The starting design is an antibody Fv set against a Tn5 transposase dimerisation domain-containing protein from Gammaproteobacteria, with both its heavy chain (HC) and light chain (LC) touching the target. Every structure and outcome here comes from comparing predicted interfaces, and none is measured.

Target: MLARECPDASCHIVFTEEEWKVAYMMAHHKKPPNKPIPLSKMLNLIAQFGGYLNRKNDGEPGPTAIWIGLQRLRNFIKAKNVYDGISI

Starting design: VH: QVQLVQSGGGLVKPGGSLRLSCAASGFTFSDYDMSWIRQAPGKGLEWVSDINDDGSEIEYADFVKGRLTISRDNVKNSMYLHMNSLRVEDTAVYYCARIGFNAGVWGQGTLVTVSA VL: EIVMTQSPGTLSLSPGETATLSCRASQMVKYQLIAWYQQRRGQAPRLLIYGASFRYTDTPDRFRGSGSGTDFILTISRLEPEDFAVYYCQYNYSSNSTFGQGTKLEIK

Predicted structure:
């Protein structure tokens, strides 16, 4: 919803710094940038974790892919905090 | 269809040059970091080089520095590996691929043979 | 400068059995950024597992990844004929990208 209306809006409106940085690291295997990525890109990454293929002419990701992607992101964050220590 | 189609391989003499091409279709190429990986005959996979989505960040394996150059053209949806000063040990199948969890998309491989 | 060491080099099993493939890192792996690939003869590698334990799209559920720190495992239950191939692990984080040397899973 919000990503369709404001695709260039920063993802920090909806996601914490930890959430978008971990998503970035899992997708790109690189140190995240200092500035938040666009919300539309963040939601696209989450959907891809949930099985969305991001093919040409695919529509927006559906709620099932988003839901699964969010659960996987939570698991990525949990694993990071166990092994790298908790940053509170 | 999401795919990477490779071209540009062949037989060259030591010291020669080639350019490998990797053409993307079916996805927004400019959103993805890309990689070159090679595999010598009968051997395992060996990382060659990575390039990020806009081409501003490039990494090379130590053995490659100075001889192979990665580039991309996001208008043409293509990535290239410019190969110079080729050696017999560079003989391999070269693959292009997306990086990370996106590494489910690989090209078909291009054989480069360096032989006198 | 991380080295990924796979064991065994070759594993000989029959269809229906369970394969256990090991991948050990010379240093702690950042963020469990381990991927597992299958390569059938004459084909490009195929991504099976990313993030150490997450199945890629269309990876059958008989493929399971596990492990953390320096020790990672790919388990393949109920082996099917098409599963007899070479398997590679990969660590990739920023300027550190390296593959293990591979484990060949061959039919007994």
């Amino acid at each position: 919803m919000l990503a369709r209306e404001c695709p260039d809006a920063s993802c920090h409106i909806v996601f914490t710094e930890e959430e978008w940085k971990v998503a970035y690291m899992m997708a790109h295997h690189k140190k995240p940038p200092n500035k938040p990525i666009p919300l539309s890109k963040m939601l696209n990454l989450i959907a891809q974790f949930g099985g969305y293929l991001n093919r040409k002419n695919d529509g927006e990701p559906g709620p099932t892919a988003i839901w699964i992607g969010l659960q996987r992101l939570r698991n990525f964050i949990k694993a990071k905090n166990v092994y790298d220590g908790i940053s509170i | 269809q999401v795919q990477l189609v490779q071209s540009g391989g062949g037989l060259v003499k030591p010291g020669g040059s080639l350019r490998l091409s990797c053409a993307a279709s079916g996805f927004t190429f400019s959103d993805y970091d890309m990689s070159w990986i090679r595999q010598a005959p009968g051997k395992g996979l060996e990382w060659v080089s990575d390039i990020n989505d806009d081409g501003s960040e490039i990494e090379y394996a130590d053995f490659v520095k100075g001889r192979l150059t990665i580039s991309r053209d996001n208008v043409k949806n293509s990535m290239y590996l410019h190969m110079n000063s080729l050696r017999v040990e560079d003989t391999a199948v070269y693959y292009c691929a997306r990086i990370g969890f996106n590494a489910g998309v690989w090209g078909q491989g291009t054989l480069v043979t360096v032989s006198a | 400068e991380i080295v990924m060491t796979q064991s065994p080099g070759t594993l000989s099993l029959s269809p229906g059995e369970t394969a256990t493939l090991s991948c050990r890192a010379s240093q702690m792996v950042k963020y469990q950024l381990i991927a597992w690939y299958q390569q059938r003869r004459g084909q490009a590698p195929r991504l099976l597992i990313y993030g150490a334990s997450f199945r890629y799209t269309d990876t059958p559920d008989r493929f399971r990844g596990s492990g953390s720190g320096t020790d990672f495992i790919l388990t393949i239950s109920r082996l099917e004929p098409e599963d007899f191939a070479v398997y590679y692990c990969q660590y990739n984080y920023s300027s550190n990208s390296t593959f293990g040397q591979g484990t060949k899973l061959e039919i007994k």

Numbering runs sequentially along each chain rather than by an antibody scheme. Binder residues are marked HC or LC, and unmarked residues are the target's.

In CDR-H3, HC Phe101 rests against Ala27, Gln48 and Phe49. CDR-H1 supplies hydrogen bonds: HC Tyr32 to Gln48 and Asn54, HC Asp33 to His28, and the HC Gly26 backbone to Lys56. The light chain covers helical Met25, Asn75, Phe76, Lys80 and Tyr83, along with His29 and Lys30 in a loop.

## Design 1: HC 99 and LC 93

HC Ile99Glu with LC Tyr93Leu is worth a look, because it is predicted to impair binding. In CDR-L3, leucine leans on Lys30 as tyrosine did, while HC 99 only grazes the target with either side chain. Placing a charge there without a partner may be costly, but the contacts don't settle it.

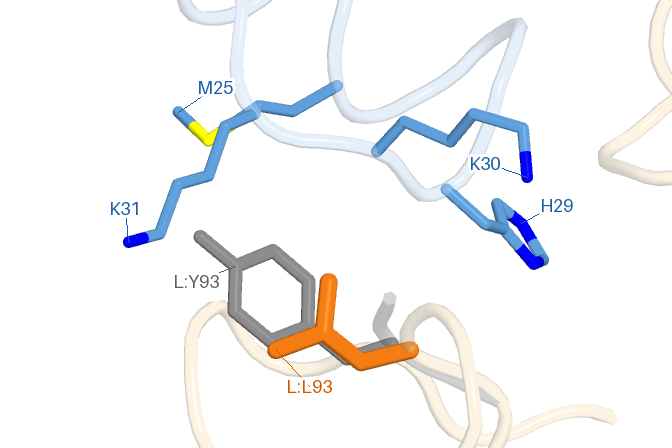
LC Tyr93Leu near target His29, Lys30 and Lys31, with the old side chain gray, the new one orange and the target blue. Dashes in these pictures mark polar contacts in a single prediction; the text counts only contacts that most of the models share.

## Design 2: HC 31 and 100

Predicted binding strength for HC Asp31Gln/Gly100Lys seems lower than for the running best, still the starting design. HC Gln31 adds a hydrogen bond to Asn54, and HC Lys100 reaches Leu45, where glycine only skimmed Ala27 and His29. LC Gln32 leaves Tyr83, however. CDR-H3 may accommodate a long side chain poorly here.

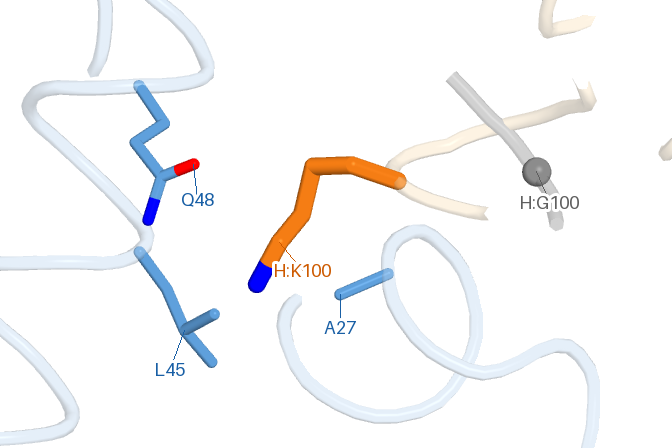
HC Gly100Lys near target Ala27, Leu45 and Gln48, with the old binder laid onto the new pose.

## Design 3: Across the light-chain loops

Flag on LC Tyr31Phe/Phe54Arg/Asn92Asp/Ser94Asp: possible large loss of predicted affinity. The variant cannot be placed reliably, so its contacts are unknown. Previously, LC Tyr31 met Met25 and Lys80, LC Asn92 met His29, and LC Phe54 covered Asn75 and Phe76. Arginine would be an awkward replacement on that partly aromatic surface, though no edit can be singled out.

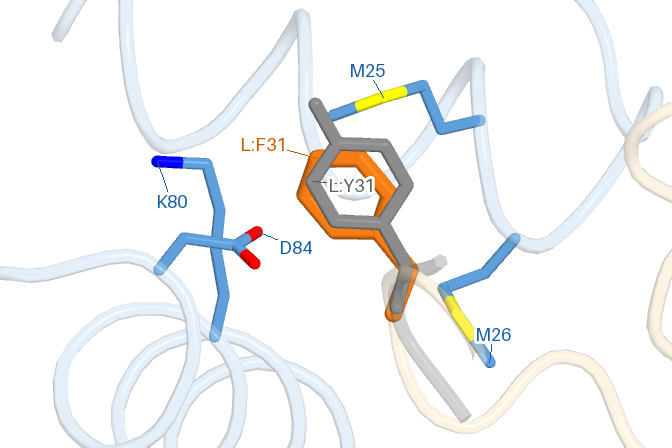
LC Tyr31Phe near target Met25, Met26 and Lys80, with the variant laid onto the earlier design's pose.

## Design 4: LC 51 and 93

In silico, the LC Gly51Leu/Tyr93Ser variant's affinity declines sharply relative to the running best. Again no dependable pose emerges. Leucine may crowd Met26, which LC Gly51 in CDR-L2 just brushed, and serine removes the ring that lay against Lys30.

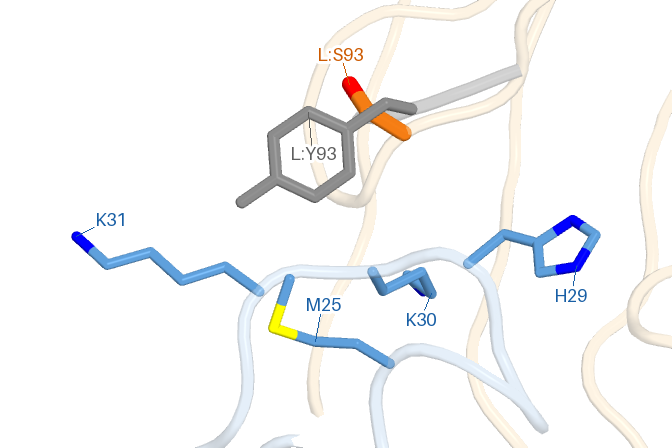
LC Tyr93Ser near target His29, Lys30 and Lys31.

## Design 5: HC 26 and 28

When HC Gly26Gln/Thr28Lys is modeled, the complex is stabilized. HC Gln26 keeps glycine's backbone hydrogen bond to Lys56. HC Thr28 had no lasting contact, whereas lysine lies along Asn54 and Lys56 and bonds to Asn54 backbone to backbone. CDR-H1 appears to fit this target loop more closely, and both edits are carried forward.

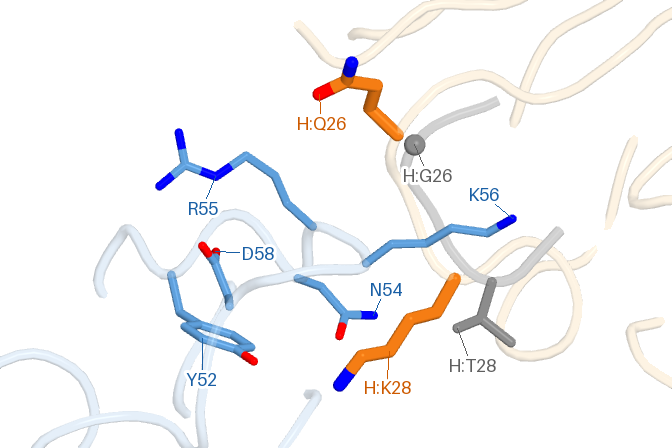
HC Thr28Lys and Gly26Gln beside target Asn54, Arg55 and Lys56.

## Design 6: HC 31 and LC 30

Our model estimates that HC Asp31Tyr with LC Lys30Glu boosts binding. HC 31 trades a hydrogen bond to Asn54 for ring contact with Asn44 and Asn54, and neighboring HC Tyr32 gains a bond to the Leu53 backbone. LC Glu30 touches Met25 and Lys80 only lightly, but a negative charge plausibly suits Lys80 better than a positive one. Both edits join the running best.

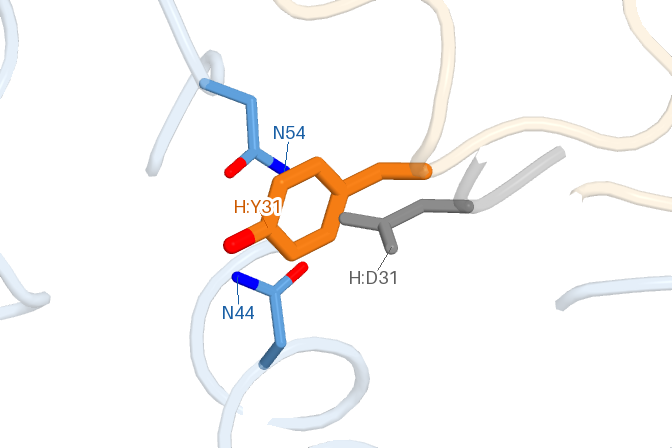
HC Asp31Tyr beside target Asn44 and Asn54.

## Design 7: HC 100 and LC 31

HC Gly100Ile with LC Tyr31Phe deserves a look, because it is expected to impair binding severely. Isoleucine presses against Ala27, and LC 31, stripped of its hydroxyl, swaps Ala79 for Phe76 while keeping Tyr83. Meanwhile HC Lys28 lets go of Asn54 and HC Tyr31 of Asn44. Added bulk at HC 100 may be dislodging CDR-H1, although either edit could be responsible.

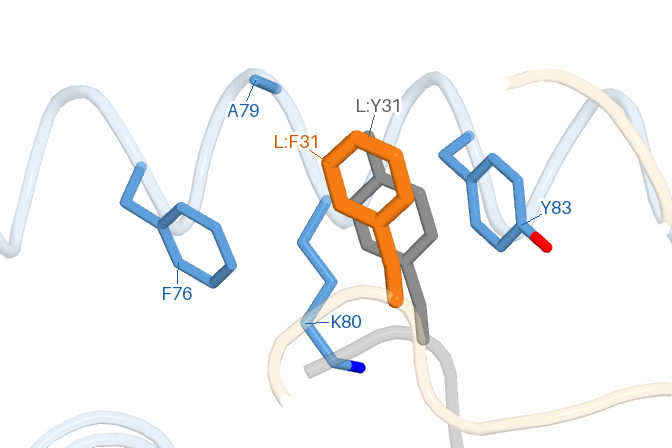
LC Tyr31Phe near target Phe76, Ala79 and Tyr83.

## Design 8: HC 32 and 99, LC 31 and 33

Computed binding strength for HC Tyr32Phe/Ile99Leu with LC Tyr31Asn/Leu33Glu seems far lower than for the running best. The pose is too uncertain to read. HC Tyr32 had hydrogen-bonded to Asn54 and the Leu53 backbone, which a phenylalanine ring cannot do. The light-chain edits also put polar groups where hydrophobic surfaces met Ala79, Tyr83, Met25 and His29.

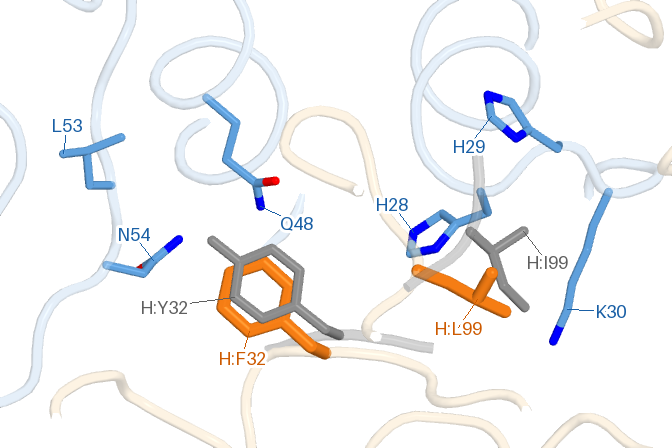
HC Tyr32Phe and Ile99Leu near target His29, Gln48, Leu53 and Asn54.

## Design 9: HC 28 and 52, LC 33 and 51

Flag on HC Lys28Ile/Asn52Arg with LC Leu33Tyr/Gly51Ala: possible steep drop in modeled affinity. HC Arg52 gains hydrogen bonds to Tyr24 and the Lys31 backbone, LC Tyr33 moves from His29 toward Lys30 and Lys31, and LC Ala51 meets Met26. But HC Ile28 merely skims the loop from Asn54 to Lys56, where lysine lay snugly and reached the Asp58 backbone. That loss may outweigh the additions.

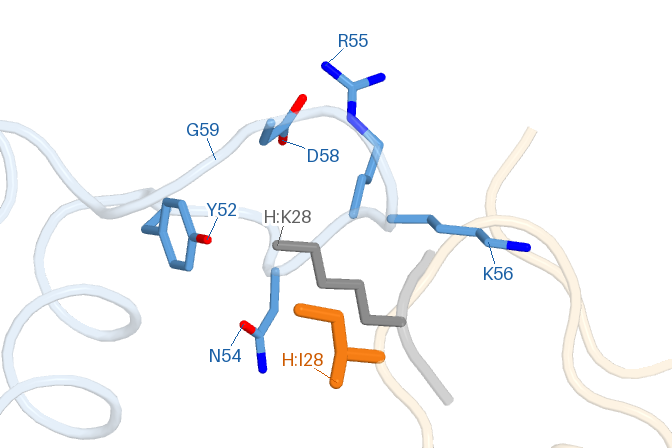
HC Lys28Ile beside target Asn54, Arg55, Lys56 and Asp58.

## Design 10: LC 32, 34, 50 and 56

In silico, the LC Gln32Leu/Ile34Val/Tyr50Ala/Tyr56His variant's affinity improves over the running best. LC Leu32 gives up contacts with Met25 and His29 but adds Val22 to Met26 and Lys80, a largely greasy setting that should suit leucine. Framework LC Ala50 withdraws from Met26 and Phe76, and HC Phe101 picks up both, perhaps using the vacated room. LC Val34 hardly reaches the target, and LC His56 stays clear. All four edits are carried forward.

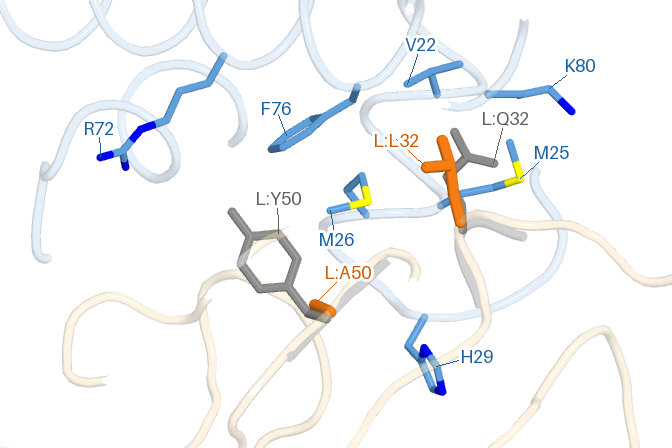
LC Gln32Leu and Tyr50Ala near target Val22, Met26, Phe76 and Lys80.

## Design 11: HC 27 and 101

When HC Phe27Gly/Phe101Leu is modeled, the complex is essentially unaffected. HC Leu101 keeps the contacts with Met26, Phe49 and Phe76 and the backbone bond to Met26, suggesting that this site needs a hydrophobic group but not necessarily a ring. HC 27 stays marginal to the interface. Neither edit is kept.

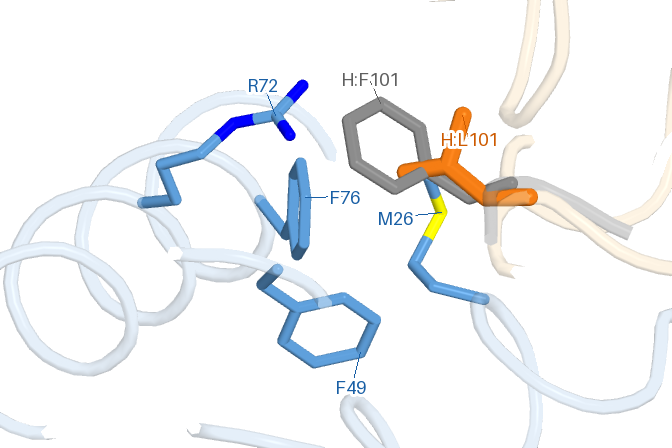
HC Phe101Leu against target Met26, Phe49 and Phe76.

## Design 12: HC 102 and LC 32

Our model estimates that HC Asn102Gln with LC Leu32Trp greatly diminishes binding. HC Gln102 keeps Gln48 but loses Phe49. Tryptophan adds Met25 to leucine's contacts, yet LC Glu30 comes away from Met25 and Lys80, and LC Met28 from Tyr83. The large ring may be pushing the rest of CDR-L1 off the target.

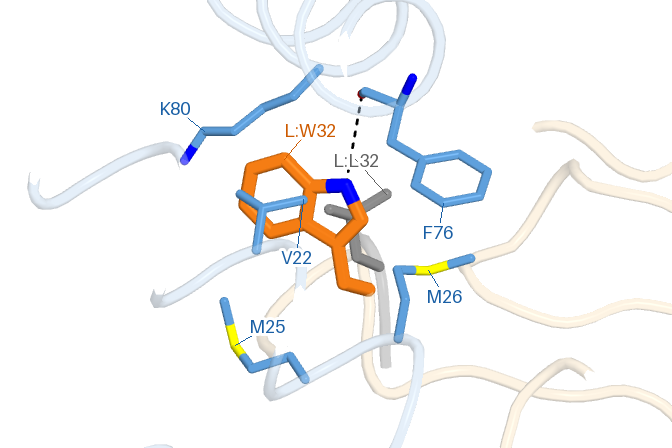
LC Leu32Trp among target Val22, Met25, Met26 and Lys80.

## Design 13: HC 52 and LC 32, 33 and 91

HC Asn52Asp with LC Leu32Trp/Leu33Gly/Tyr91Leu merits a look, because it is predicted to weaken binding a great deal. HC Asp52 forms a salt bridge with Lys30, but LC Gly33 abandons Met25, His29 and Lys30, and LC Trp32 leaves Val22 and Lys80. LC 91 remains out of contact. The whole pose shifts, and HC Lys28 loses Tyr52, Asn54 and Arg55, so reshaping CDR-L1 may have distant costs.

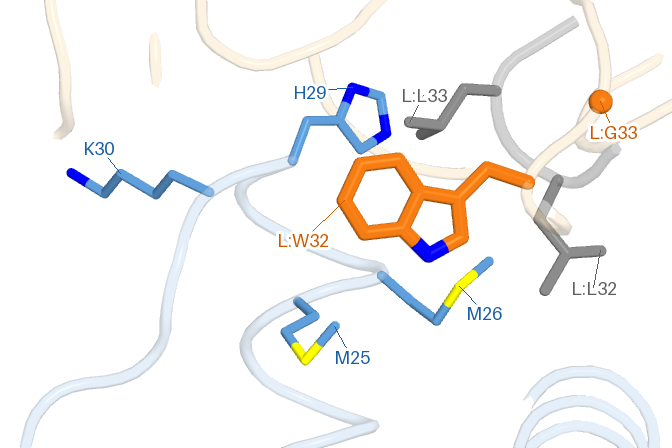
LC Leu32Trp and Leu33Gly near target Met25, Met26 and His29, with the old binder laid onto the new pose.

## Design 14: LC 30 and 93

Expected binding strength for LC Glu30Ser/Tyr93Lys seems much lower than for the running best. LC Glu30 had rested on Met25 and formed a salt bridge with Lys80, while LC Tyr93 lay along Lys31 and bonded to its backbone. Neither replacement holds a contact. Serine is short and uncharged, and lysine may be repelled by Lys30 and Lys31.

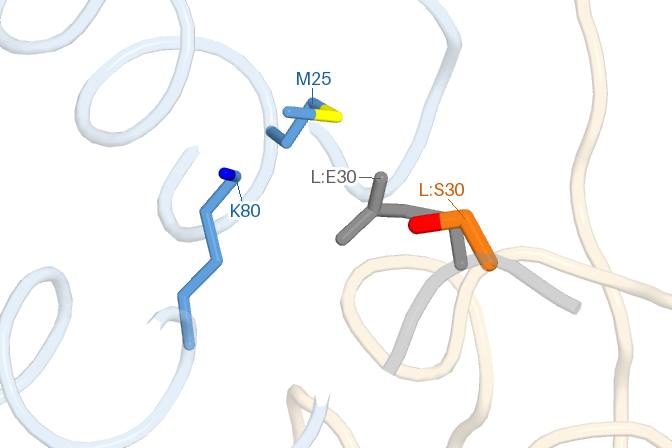
LC Glu30Ser near target Met25 and Lys80.

## Design 15: LC 33 and 34

Flag on LC Leu33Phe/Val34Pro: possible loss of computed affinity. Phenylalanine retains Met25 and His29 but drops Lys30, and proline loses valine's faint touch on His29. Salt bridges from HC Asp33 to Lys30 and HC Asp53 to Lys41 also disappear. A wider ring beside a rigid proline may change how the Fv sits.

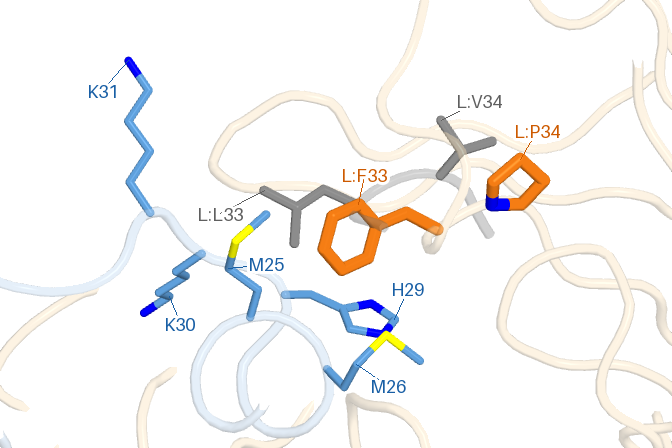
LC Leu33Phe and Val34Pro near target Met25, His29 and Lys30.

## Design 16: LC 33, 51, 54 and 92

In silico, the LC Leu33Trp/Gly51Ser/Phe54Ile/Asn92Arg variant's affinity falls below that of the running best. LC Trp33 exchanges Lys30 for Met26, LC Arg92 stays with His29, and LC Ser51 changes little. LC Ile54 keeps only Phe76, where phenylalanine also covered Met26, Asn75 and Ala79. That shrunken footprint may contribute, as may LC Glu30 moving near the like charge of Asp84.

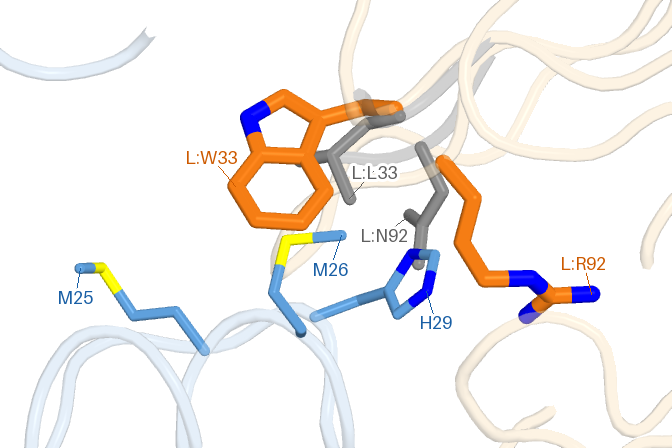
LC Leu33Trp and Asn92Arg near target Met25, Met26 and His29, with the old binder laid onto the new pose.

## Design 17: HC 28 and LC 32

When HC Lys28Thr with LC Leu32Phe is modeled, the complex is strongly destabilized. Threonine still bonds to Asn54 but gives up lysine's contacts with Tyr52, Arg55, Lys56 and Asp58. LC Phe32 adds Met25 and Phe76, while LC Glu30 loses its salt bridge to Lys80 and LC Met28 leaves Tyr83. As in design 12, a ring here seems to displace its neighbors.

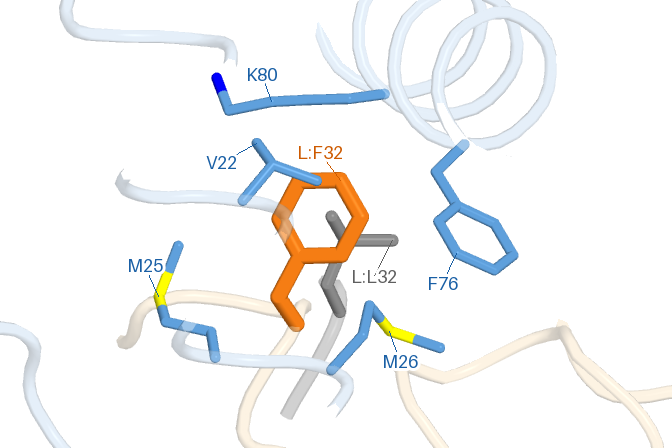
LC Leu32Phe among target Val22, Met26, Phe76 and Lys80.

## Design 18: HC 26 and LC 33, 91 and 93

Our model estimates that HC Gln26Arg with LC Leu33Ser/Tyr91His/Tyr93Asp diminishes binding. HC Arg26 restores a backbone bond to Lys56, and LC His91 makes no steady contact. LC Ser33 loses all of leucine's contacts, LC Asp93 only grazes Lys31, and LC Gln90 and LC Asn92 stop bonding to His29. Opposite charge alone appears not to replace a close fit against this loop.

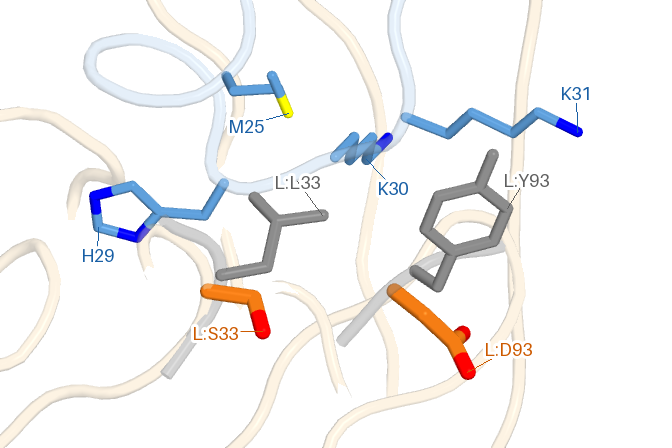
LC Leu33Ser and Tyr93Asp near target Met25, His29, Lys30 and Lys31.

## The final design

The overall best is design 10, which combines HC Gly26Gln/Thr28Lys/Asp31Tyr with LC Lys30Glu/Gln32Leu/Ile34Val/Tyr50Ala/Tyr56His. It is predicted to bind far better than the starting design, and its modeled interface is confident.

Final design: VH: QVQLVQSGGGLVKPGGSLRLSCAASQFKFSYYDMSWIRQAPGKGLEWVSDINDDGSEIEYADFVKGRLTISRDNVKNSMYLHMNSLRVEDTAVYYCARIGFNAGVWGQGTLVTVSA VL: EIVMTQSPGTLSLSPGETATLSCRASQMVEYLLVAWYQQRRGQAPRLLIAGASFRHTDTPDRFRGSGSGTDFILTISRLEPEDFAVYYCQYNYSSNSTFGQGTKLEIK

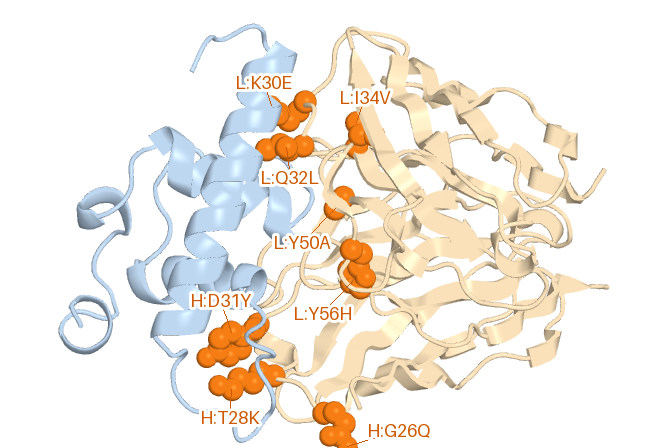
The whole final complex, with the target pale blue, the binder pale orange and side chains that differ from the start as orange spheres.

## What the target wants

Because the edits came in groups, these preferences are inferences. On the helical surface around Val22, Met26, Phe49 and Phe76, the predictions favor hydrophobic side chains of fitting size: leucine at LC 32, phenylalanine at LC 54, and phenylalanine or leucine at HC 101, with a small LC 50 leaving room. Beside it, they favor LC Glu30 against Lys80 and LC Tyr31 against Tyr83.

Along the loop from Tyr52 to Asp58, they favor the long reach of HC Lys28, supported by HC Tyr31 on nearby Asn44 and the hydrogen bonds of HC Tyr32. Around His29, Lys30 and Lys31, they favor LC Leu33 and LC Tyr93, with acidic HC Asp33 and HC Glu57 pairing with Lys30, and HC Asp53 with Lys41.

The predictions argue against rings at LC 32, shorter side chains at HC 28, enlarging HC Gly100 or LC Gly51, and every tested replacement of LC Tyr31, LC Leu33 and LC Tyr93. They favor side chains that fill their own site while leaving neighboring contacts intact.